# Changing a minibinder against indolepyruvate oxidoreductase subunit beta

The target was bacterial indolepyruvate oxidoreductase subunit beta.

Target sequence: MTRNVLLVGVGGQGTILASTLMTIGLMRAGYDVKMSEIHGMSQRGGSVSSQIRYGDAVNSPVIEPGGADLLVAFEKMEALRWLPYLKPGGNVIVNDCQINPVSVATGVAVYPPNICAELAARVPTYVFHAAEEAEKLGNPKVTNVLLLGAVVRTMGLEHIDWDAIIRETVKPAYAEVNVLAFKRGMELIG

Starting binder sequence: MTAEELDEGYVYVAYLFLRELPEYFTPEETADARRILNGAVANPKMERHVVLGSEYLLDFIDEAEQ

Predicted structure:
Amino acid sequence: MTRNVLLVGVGGQGTILASTLMTIGLMRAGYDVKMSEIHGMSQRGGSVSSQIRYGDAVNSPVIEPGGADLLVAFEKMEALRWLPYLKPGGNVIVNDCQINPVSVATGVAVYPPNICAELAARVPTYVFHAAEEAEKLGNPKVTNVLLLGAVVRTMGLEHIDWDAIIRETVKPAYAEVNVLAFKRGMELIG
Amino acid sequence: MTAEELDEGYVYVAYLFLRELPEYFTPEETADARRILNGAVANPKMERHVVLGSEYLLDFIDEAEQ
């Protein structure tokens, strides 16, 4: 069986570190893992996605529409952009974070209202306020690892030694706060 | 429509699908959705994930009209 996880956001939100950590953990656990990253052109807003597929044997990194088990949106409009990729009955983890694309800032387009509420009404959804949680931990830059904790809990990957992987990968000065963020993200899922 | 306009329109169409089933779209919403999604499929500058997503959503609209 192959599991499909789609992480999406805007450039600078740390989706690459989150996907890197996830890939390392899955590989250490013995999964076959395929990953690809898509960076929007130098478009305003800079959409970024990471597609991670893992299982006993994975033959392609590509997740097709309707194929994702989990959609993880670091920015809530990006949840809409990738929503067609969520499988029926799939889960959404959405960070209630708004980063206006230039088209919204200039008045050409309207930022859709009530995204998190609409998601929660239609699909299994966890809404996160990751910036607030990261600030409570004393480092605003750990939102990505906090969201990774939510992914790990949601996908049932707690048996992997994420503490060790995080400590080996991030700068030593930030190891403790990243481990705390990871644990907090798991805790918020329940 | 430009690729940028189609990209913004694609997000709008995804929002419509989130809000309600396509059989409940108004005729204007259905026409707008089809125009945007078909435009995205036809424009060679569109990112592949938008093209594939557009084809997928068009299937749901077609099914709703039967």

All structures and binding outcomes here were predicted by computation, and none was measured in an experiment.

Step 1. The starting binder, the first template, received leucine in place of Ala14 and asparagine in place of Glu20. Ala14, in helix 1, rested on target Pro84, while loop residue Glu20 grazed target Arg122. Versus the template, the variant was predicted to be the weaker binder and was dropped. Leu14 added target Leu80 and Arg81, but binder Val11 lost both, suggesting crowding. Asn20 made no lasting contact.

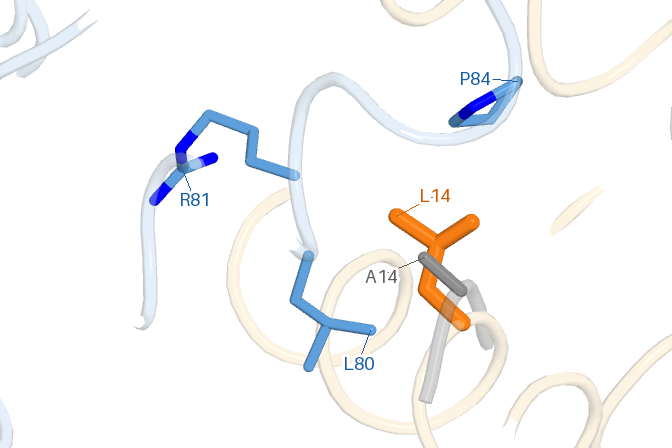
Leucine (orange) in place of Ala14 (gray), with target Leu80, Arg81 and Pro84 (blue). The close-ups each come from a single predicted structure, whose polar contacts are dashed; the discussion ignores those that don't recur across predictions.

Step 2. Isoleucine went in place of Val11, and glutamate in place of Ala31. Val11, in helix 1, touched target Met77, Leu80 and Arg81; Ala31, in helix 2, had no steady partner. Computationally, the variant bound comparably to the template, which was retained. Ile11 kept target Met77 and Arg81, and Glu31 stayed unengaged, so a slightly larger branched side chain seemed tolerable at position 11.

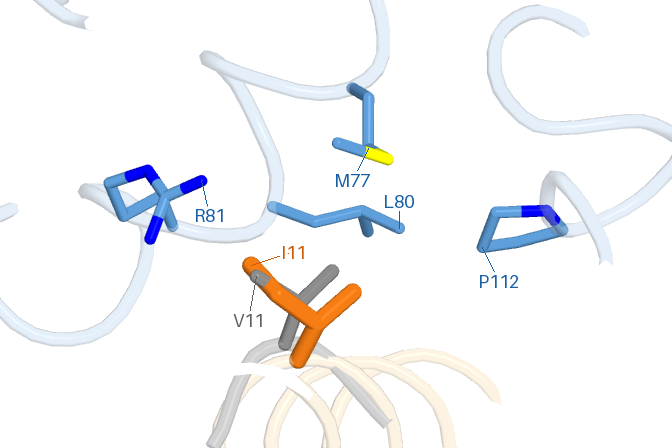
Isoleucine in place of Val11, with target Met77, Leu80 and Arg81.

Step 3. The changes were aspartate in place of Tyr10 and methionine in place of Tyr56. Tyr10, in helix 1, brushed target Arg81, Pro84 and Tyr85; Tyr56, in helix 3, covered target Pro65, Gly66 and Pro84. The prediction flagged a possible large affinity loss, and the pair was dropped. The variant could not be placed reliably, leaving no contacts to explain the result.

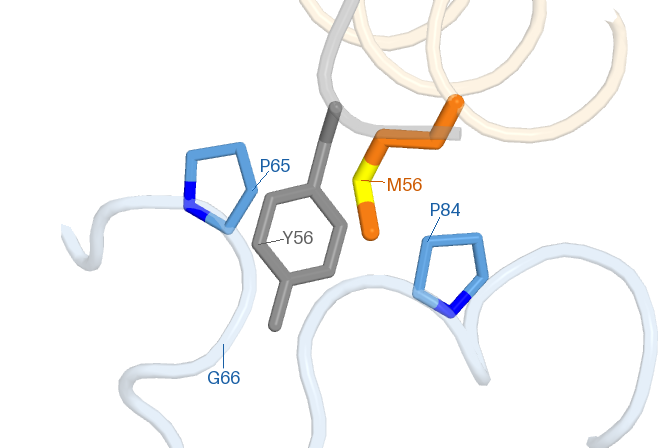
Methionine in place of Tyr56, with target Pro65, Gly66 and Pro84.

Step 4. Helix 1 took aspartate in place of Glu8 and valine in place of Ala14. Glu8 hydrogen-bonded to target Ser103, and Ala14 touched only target Pro84. The variant was predicted to bind more strongly than the template and replaced it. Asp8 kept the hydrogen bond, formed a salt bridge with target Arg44 and touched target Ala109. Val14 met target Leu80, Leu83 and Pro84. Charge pairing, fuller hydrophobic packing or both may have helped.

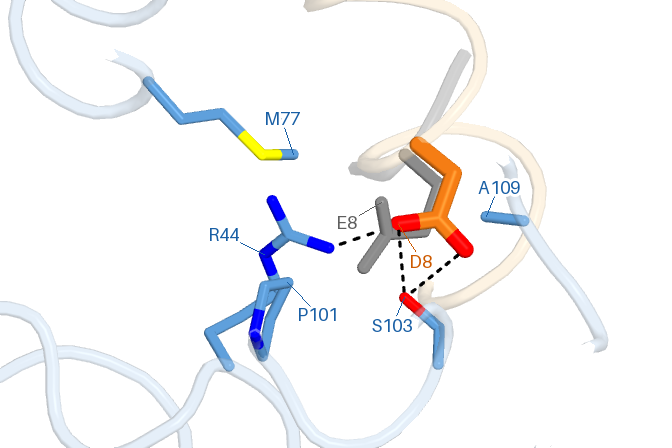
Aspartate in place of Glu8, with target Arg44, Ser103 and Ala109.

Step 5. Histidine went in place of Tyr15, and glutamate in place of His49. Tyr15, in helix 1, lay against target Leu80, Pro112 and Pro113, hydrogen-bonding to the last one's backbone. His49, in helix 3, touched target Arg81, Trp82 and Tyr85. Modelled binding was comparable, and the template stayed. His15 hydrogen-bonded to target Glu118 instead, perhaps compensating, while Glu49 retained target Trp82 and Tyr85.

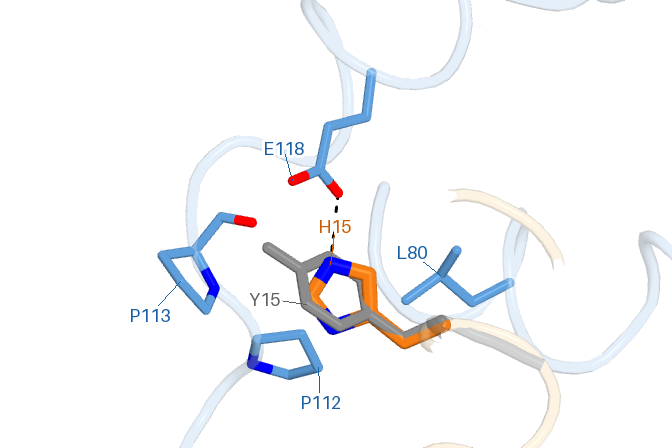
Histidine in place of Tyr15, with target Leu80, Pro112, Pro113 and Glu118.

Step 6. This step put glutamate in place of Asp7 and methionine in place of Glu47. Asp7, in helix 1, formed salt bridges with target Arg44 and Arg81; loop residue Glu47 hydrogen-bonded to the backbone of target Met41. The computation flagged a possible affinity loss, so neither was kept. Glu7 paired only with target Arg81, and Met47 merely skimmed target Ile38 and His39. Either missing polar interaction could have mattered.

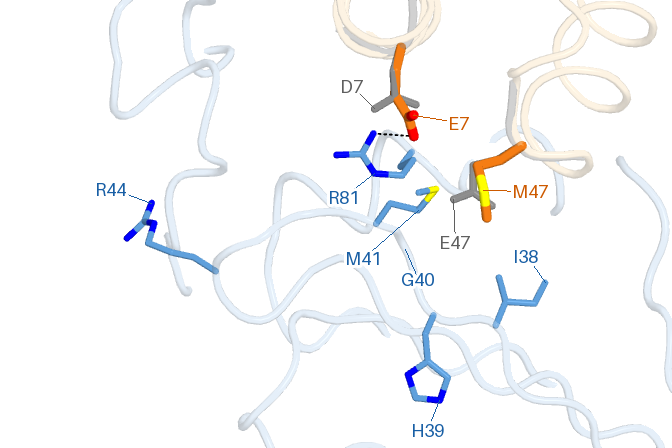
Glutamate in place of Asp7 and methionine in place of Glu47, with target Met41, Arg44 and Arg81.

Step 7. Helix 1 received isoleucine in place of Val14 and glutamate in place of Leu18. Val14 touched target Leu80, Leu83 and Pro84; Leu18 sat against target Leu83, Glu118, Leu119 and Arg122. Versus the template, the variant was predicted to be far weaker and was discarded. No dependable binding arrangement emerged, although a carboxylate beside leucines and another glutamate would plausibly be costly.

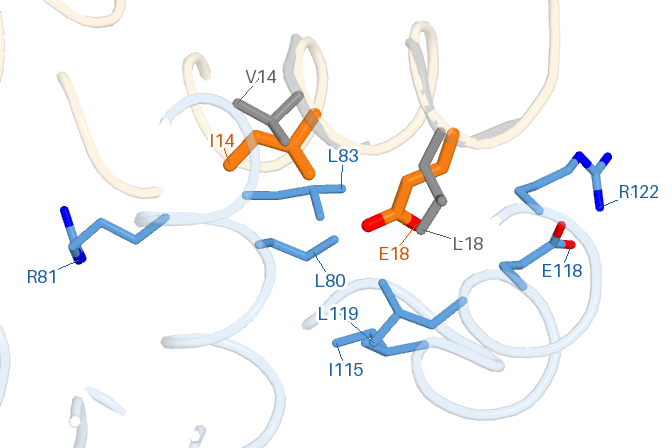
Isoleucine in place of Val14 and glutamate in place of Leu18, overlaid on the template's pose, with target Leu83, Glu118 and Leu119.

Step 8. Phenylalanine went in place of Leu18, and tyrosine in place of Leu52. Leu18 occupied the patch around target Leu83 and Leu119, while Leu52, in helix 3, leaned on target Pro65. Computationally, the variant bound very unfavorably compared with the template and was dropped. Both rings kept the old partners, and Phe18 added target Leu80, so the contacts did not explain the decline.

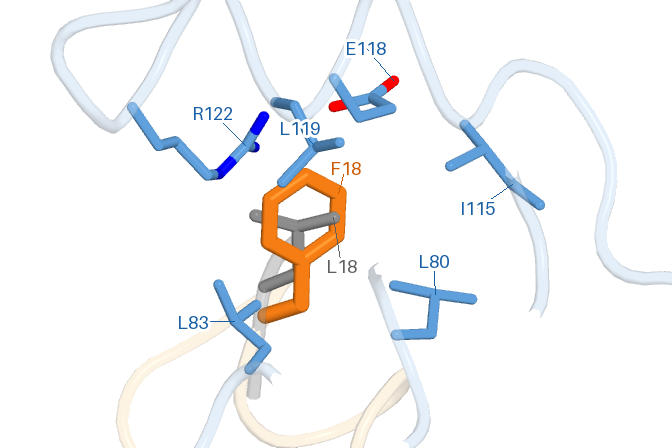
Phenylalanine in place of Leu18, with target Leu80, Leu83 and Leu119.

Step 9. Isoleucine in place of Val11 accompanied phenylalanine in place of Leu18. Val11 touched target Met77, Leu80 and Arg81, and Leu18 held the same leucine patch. The prediction flagged a possible large affinity loss, and the template stayed. Phe18 again reached target Leu80, which binder Ile11 and Tyr15 both lost; Tyr15 also lost target Pro113. Since Ile11 had seemed tolerable in step 2, the bulky ring was the likelier cause.

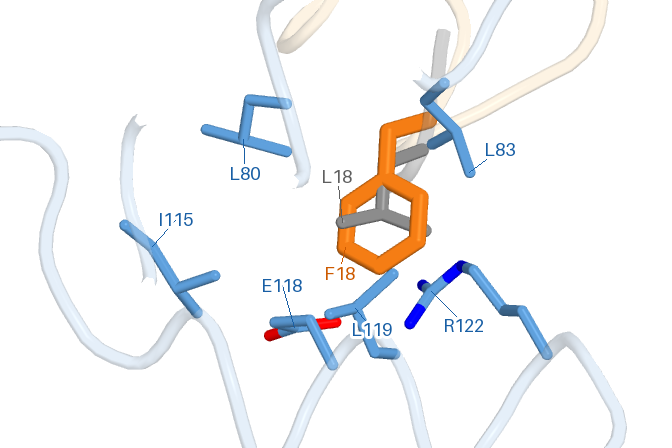
Phenylalanine in place of Leu18, with target Leu80, Glu118 and Arg122.

Step 10. Helix 3 took lysine in place of Leu52 and alanine in place of Gly53. Leu52 rested on target Pro65, and Gly53 grazed target Pro65, Pro84 and Tyr85. The variant was predicted to be the stronger binder and became the template. Lys52 kept the proline contact and added a salt bridge with target Glu64. Ala53 settled on target Pro84, and binder Tyr10 gained a hydrogen bond to the backbone of target Arg81. Alanine may also have steadied the helix, but neither change was tested alone.

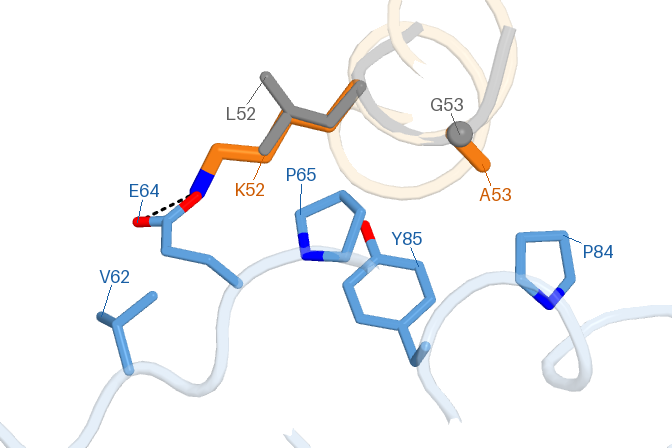
Lysine in place of Leu52 and alanine in place of Gly53, with target Glu64, Pro65 and Pro84.

Step 11. The changes were tyrosine in place of Lys52 and isoleucine in place of Ala53. Lys52 engaged target Glu64 and Pro65, and Ala53 met target Pro84. Modelled binding compared unfavorably with the template, which was kept. Tyr52 found no steady partner, Ile53 stayed on the proline, and helix 1 contacts rearranged, with binder Tyr10 losing target Arg81. The extra bulk may have altered how the helices sat.

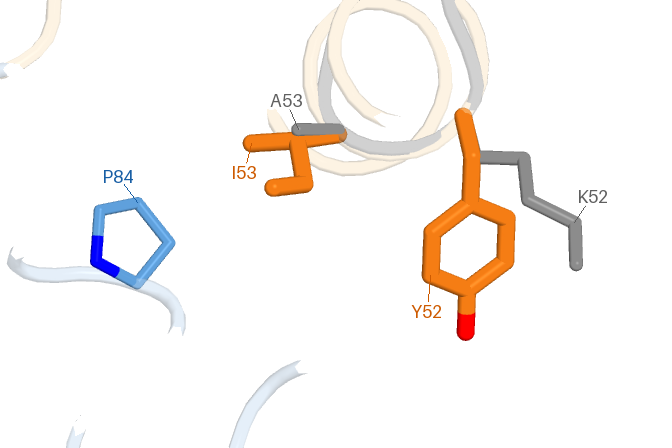
Tyrosine in place of Lys52 and isoleucine in place of Ala53, with target Pro84 and the template overlaid on the variant's pose.

Step 12. Alanine went in place of Tyr15, and methionine in place of Tyr56. Tyr15 covered target Leu80, Pro112 and Pro113; Tyr56 covered target Pro65, Gly66 and Pro84. The computation flagged a possible affinity loss, and both were dropped. Ala15 only brushed target Leu80, Met56 lost target Gly66, and binder Leu57 left target Pro84. Aromatic rings stack well on prolines, so removing either could have hurt.

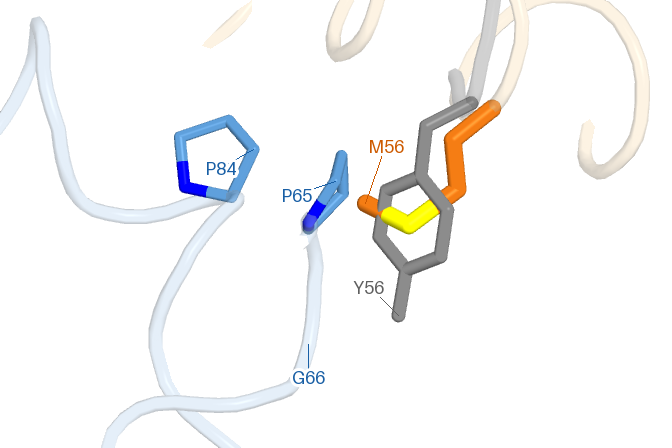
Methionine in place of Tyr56, with target Pro65, Gly66 and Pro84.

Step 13. This step put phenylalanine in place of Tyr15 and valine in place of Leu57. Tyr15 hydrogen-bonded to the backbone of target Pro113, and Leu57, in helix 3, touched target Pro84. Versus the template, the variant was predicted to be far weaker and was set aside. Val57 kept its contact, but Phe15 only grazed target Leu80. The hydroxyl may have anchored the ring, though valine's shorter reach could also have contributed.

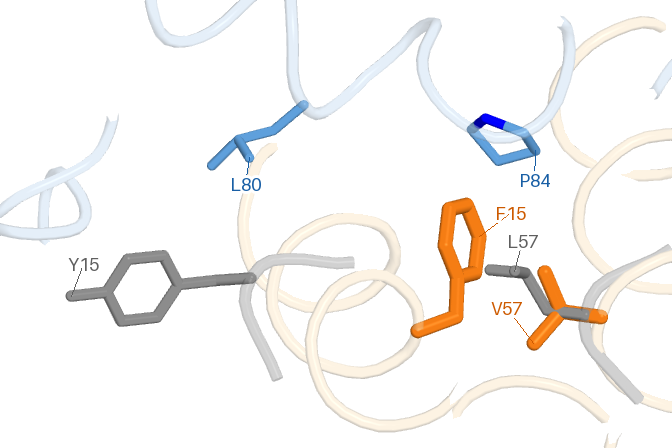
Phenylalanine in place of Tyr15 and valine in place of Leu57, with target Leu80 and Pro84 and the template overlaid on the variant's pose.

Step 14. Helix 1 received tyrosine in place of Glu4 and leucine in place of Val14. Glu4 skimmed target Arg44, while Val14 met target Leu80, Leu83 and Pro84. Computationally, the variant bound much less favorably than the template and was dropped. The binder shifted, with Tyr4 just reaching target Ser103. Leu14 traded target Leu83 for Arg81, and binder Val11 lost target Leu80, again suggesting crowding.

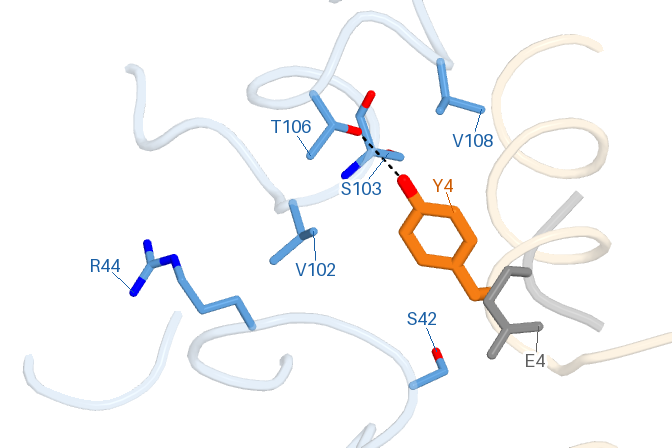
Tyrosine in place of Glu4, with target Arg44 and Ser103.

Step 15. Serine went in place of Asp7, and isoleucine in place of Leu57. Asp7 paired with target Arg44 and Arg81, and Leu57 rested on target Pro84. The prediction flagged a possible large affinity loss, so the template stayed. The binder moved, and Ser7 made only a backbone hydrogen bond to target Arg81. Ile57 scarcely reached the proline, and binder Tyr56 lost target Gly66 and Pro84. Lost salt bridges and looser helix 3 packing were both plausible causes.

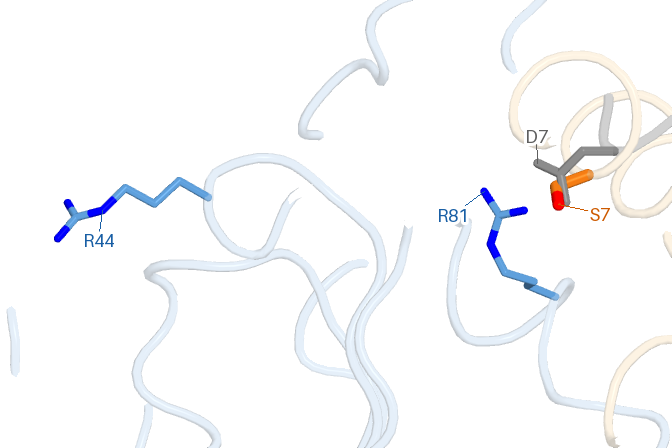
Serine in place of Asp7, with target Arg44 and Arg81.

Step 16. Aspartate went in place of both Tyr24 and Lys52. Loop residue Tyr24 had no steady partner, whereas Lys52 engaged target Glu64 and Pro65. The variant was predicted to be about as good a binder as the template, which was retained. Asp24 stayed unengaged, and Asp52 kept only the proline contact. Tolerance of this charge reversal suggested that the salt bridge contributed little.

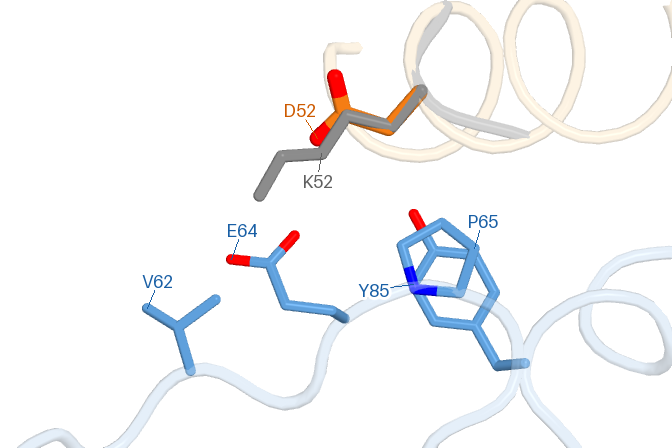
Aspartate in place of Lys52, with target Glu64 and Pro65.

Step 17. Helix 3 took tyrosine in place of His49 and glycine in place of Ala53. His49 touched target Trp82 and Tyr85, and Ala53 touched target Pro84. Computationally, the variant bound comparably to the template and was not adopted. Tyr49 added packing and a hydrogen bond with target Arg81, while Gly53 lost target Pro84 and binder Tyr10 lost target Arg81. The effects may have cancelled, or each may have been small.

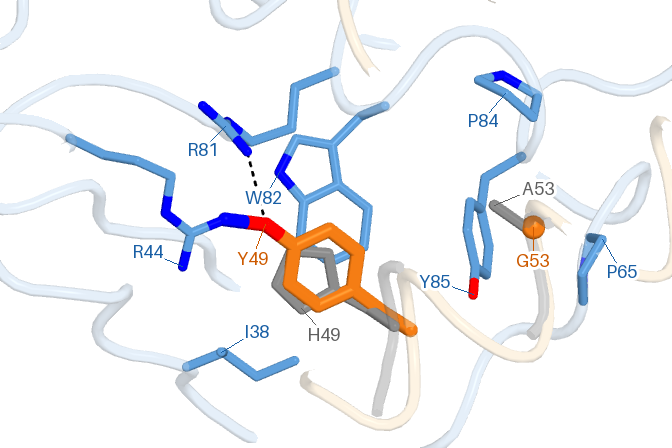
Tyrosine in place of His49 and glycine in place of Ala53, with target Arg81, Trp82, Pro84 and Tyr85.

Step 18. The changes were leucine in place of Val14 and asparagine in place of Leu18. Val14 touched target Leu80, Leu83 and Pro84; Leu18 touched target Leu83, Glu118, Leu119 and Arg122. The computation flagged a possible large affinity loss, and the pair was dropped. Asn18 gained target Leu80 but lost Arg122, Leu14 traded target Leu83 for Arg81, and binder Val11 again lost target Leu80. Crowding and a polar amide among leucines may both have hurt.

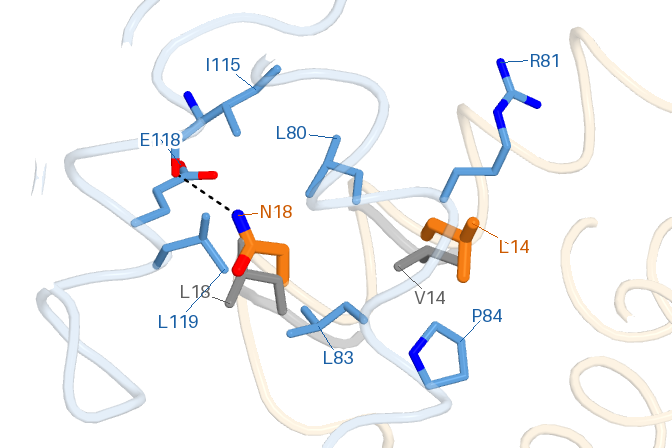
Leucine in place of Val14 and asparagine in place of Leu18, with target Leu80, Leu83 and Leu119.

The best design was the template from step 10, carrying Asp8, Val14, Lys52 and Ala53. It was predicted to bind far better than the starting binder, with a confidently modelled interface.

Final binder sequence: MTAEELDDGYVYVVYLFLRELPEYFTPEETADARRILNGAVANPKMERHVVKASEYLLDFIDEAEQ

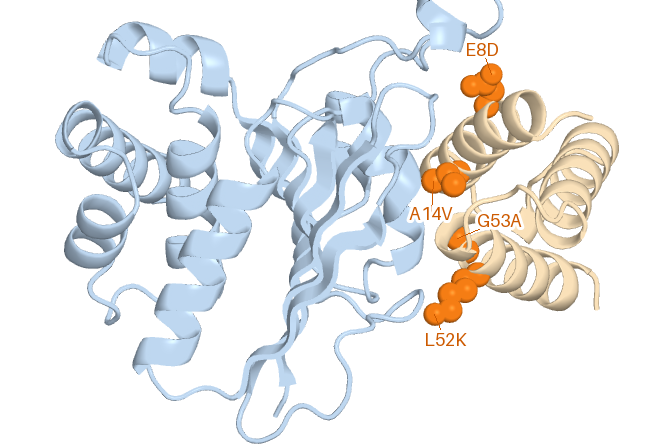
The final complex, with the target pale blue, the binder pale orange and the changed side chains as orange spheres.

The predictions favored an interface carried by binder helices 1 and 3. In helix 1, they favored aspartates at positions 7 and 8 near the target's arginines, and valine at 14 and leucine at 18 against its leucine patch. Position 11 accepted valine or isoleucine, and position 15 did best with a ring able to hydrogen-bond. In helix 3, they favored a small residue at 53, tyrosine at 56 and leucine at 57 around target Pro84, while positions 49 and 52 accepted varied chemistry.

The disfavored binders carried glutamate or serine at 7, residues larger than valine at 14, phenylalanine or polar residues at 18, tyrosine at 52, methionine at 56, or valine or isoleucine at 57. Because every change came paired with another, these preferences remained inferences, best supported where they recurred, as at positions 14 and 18.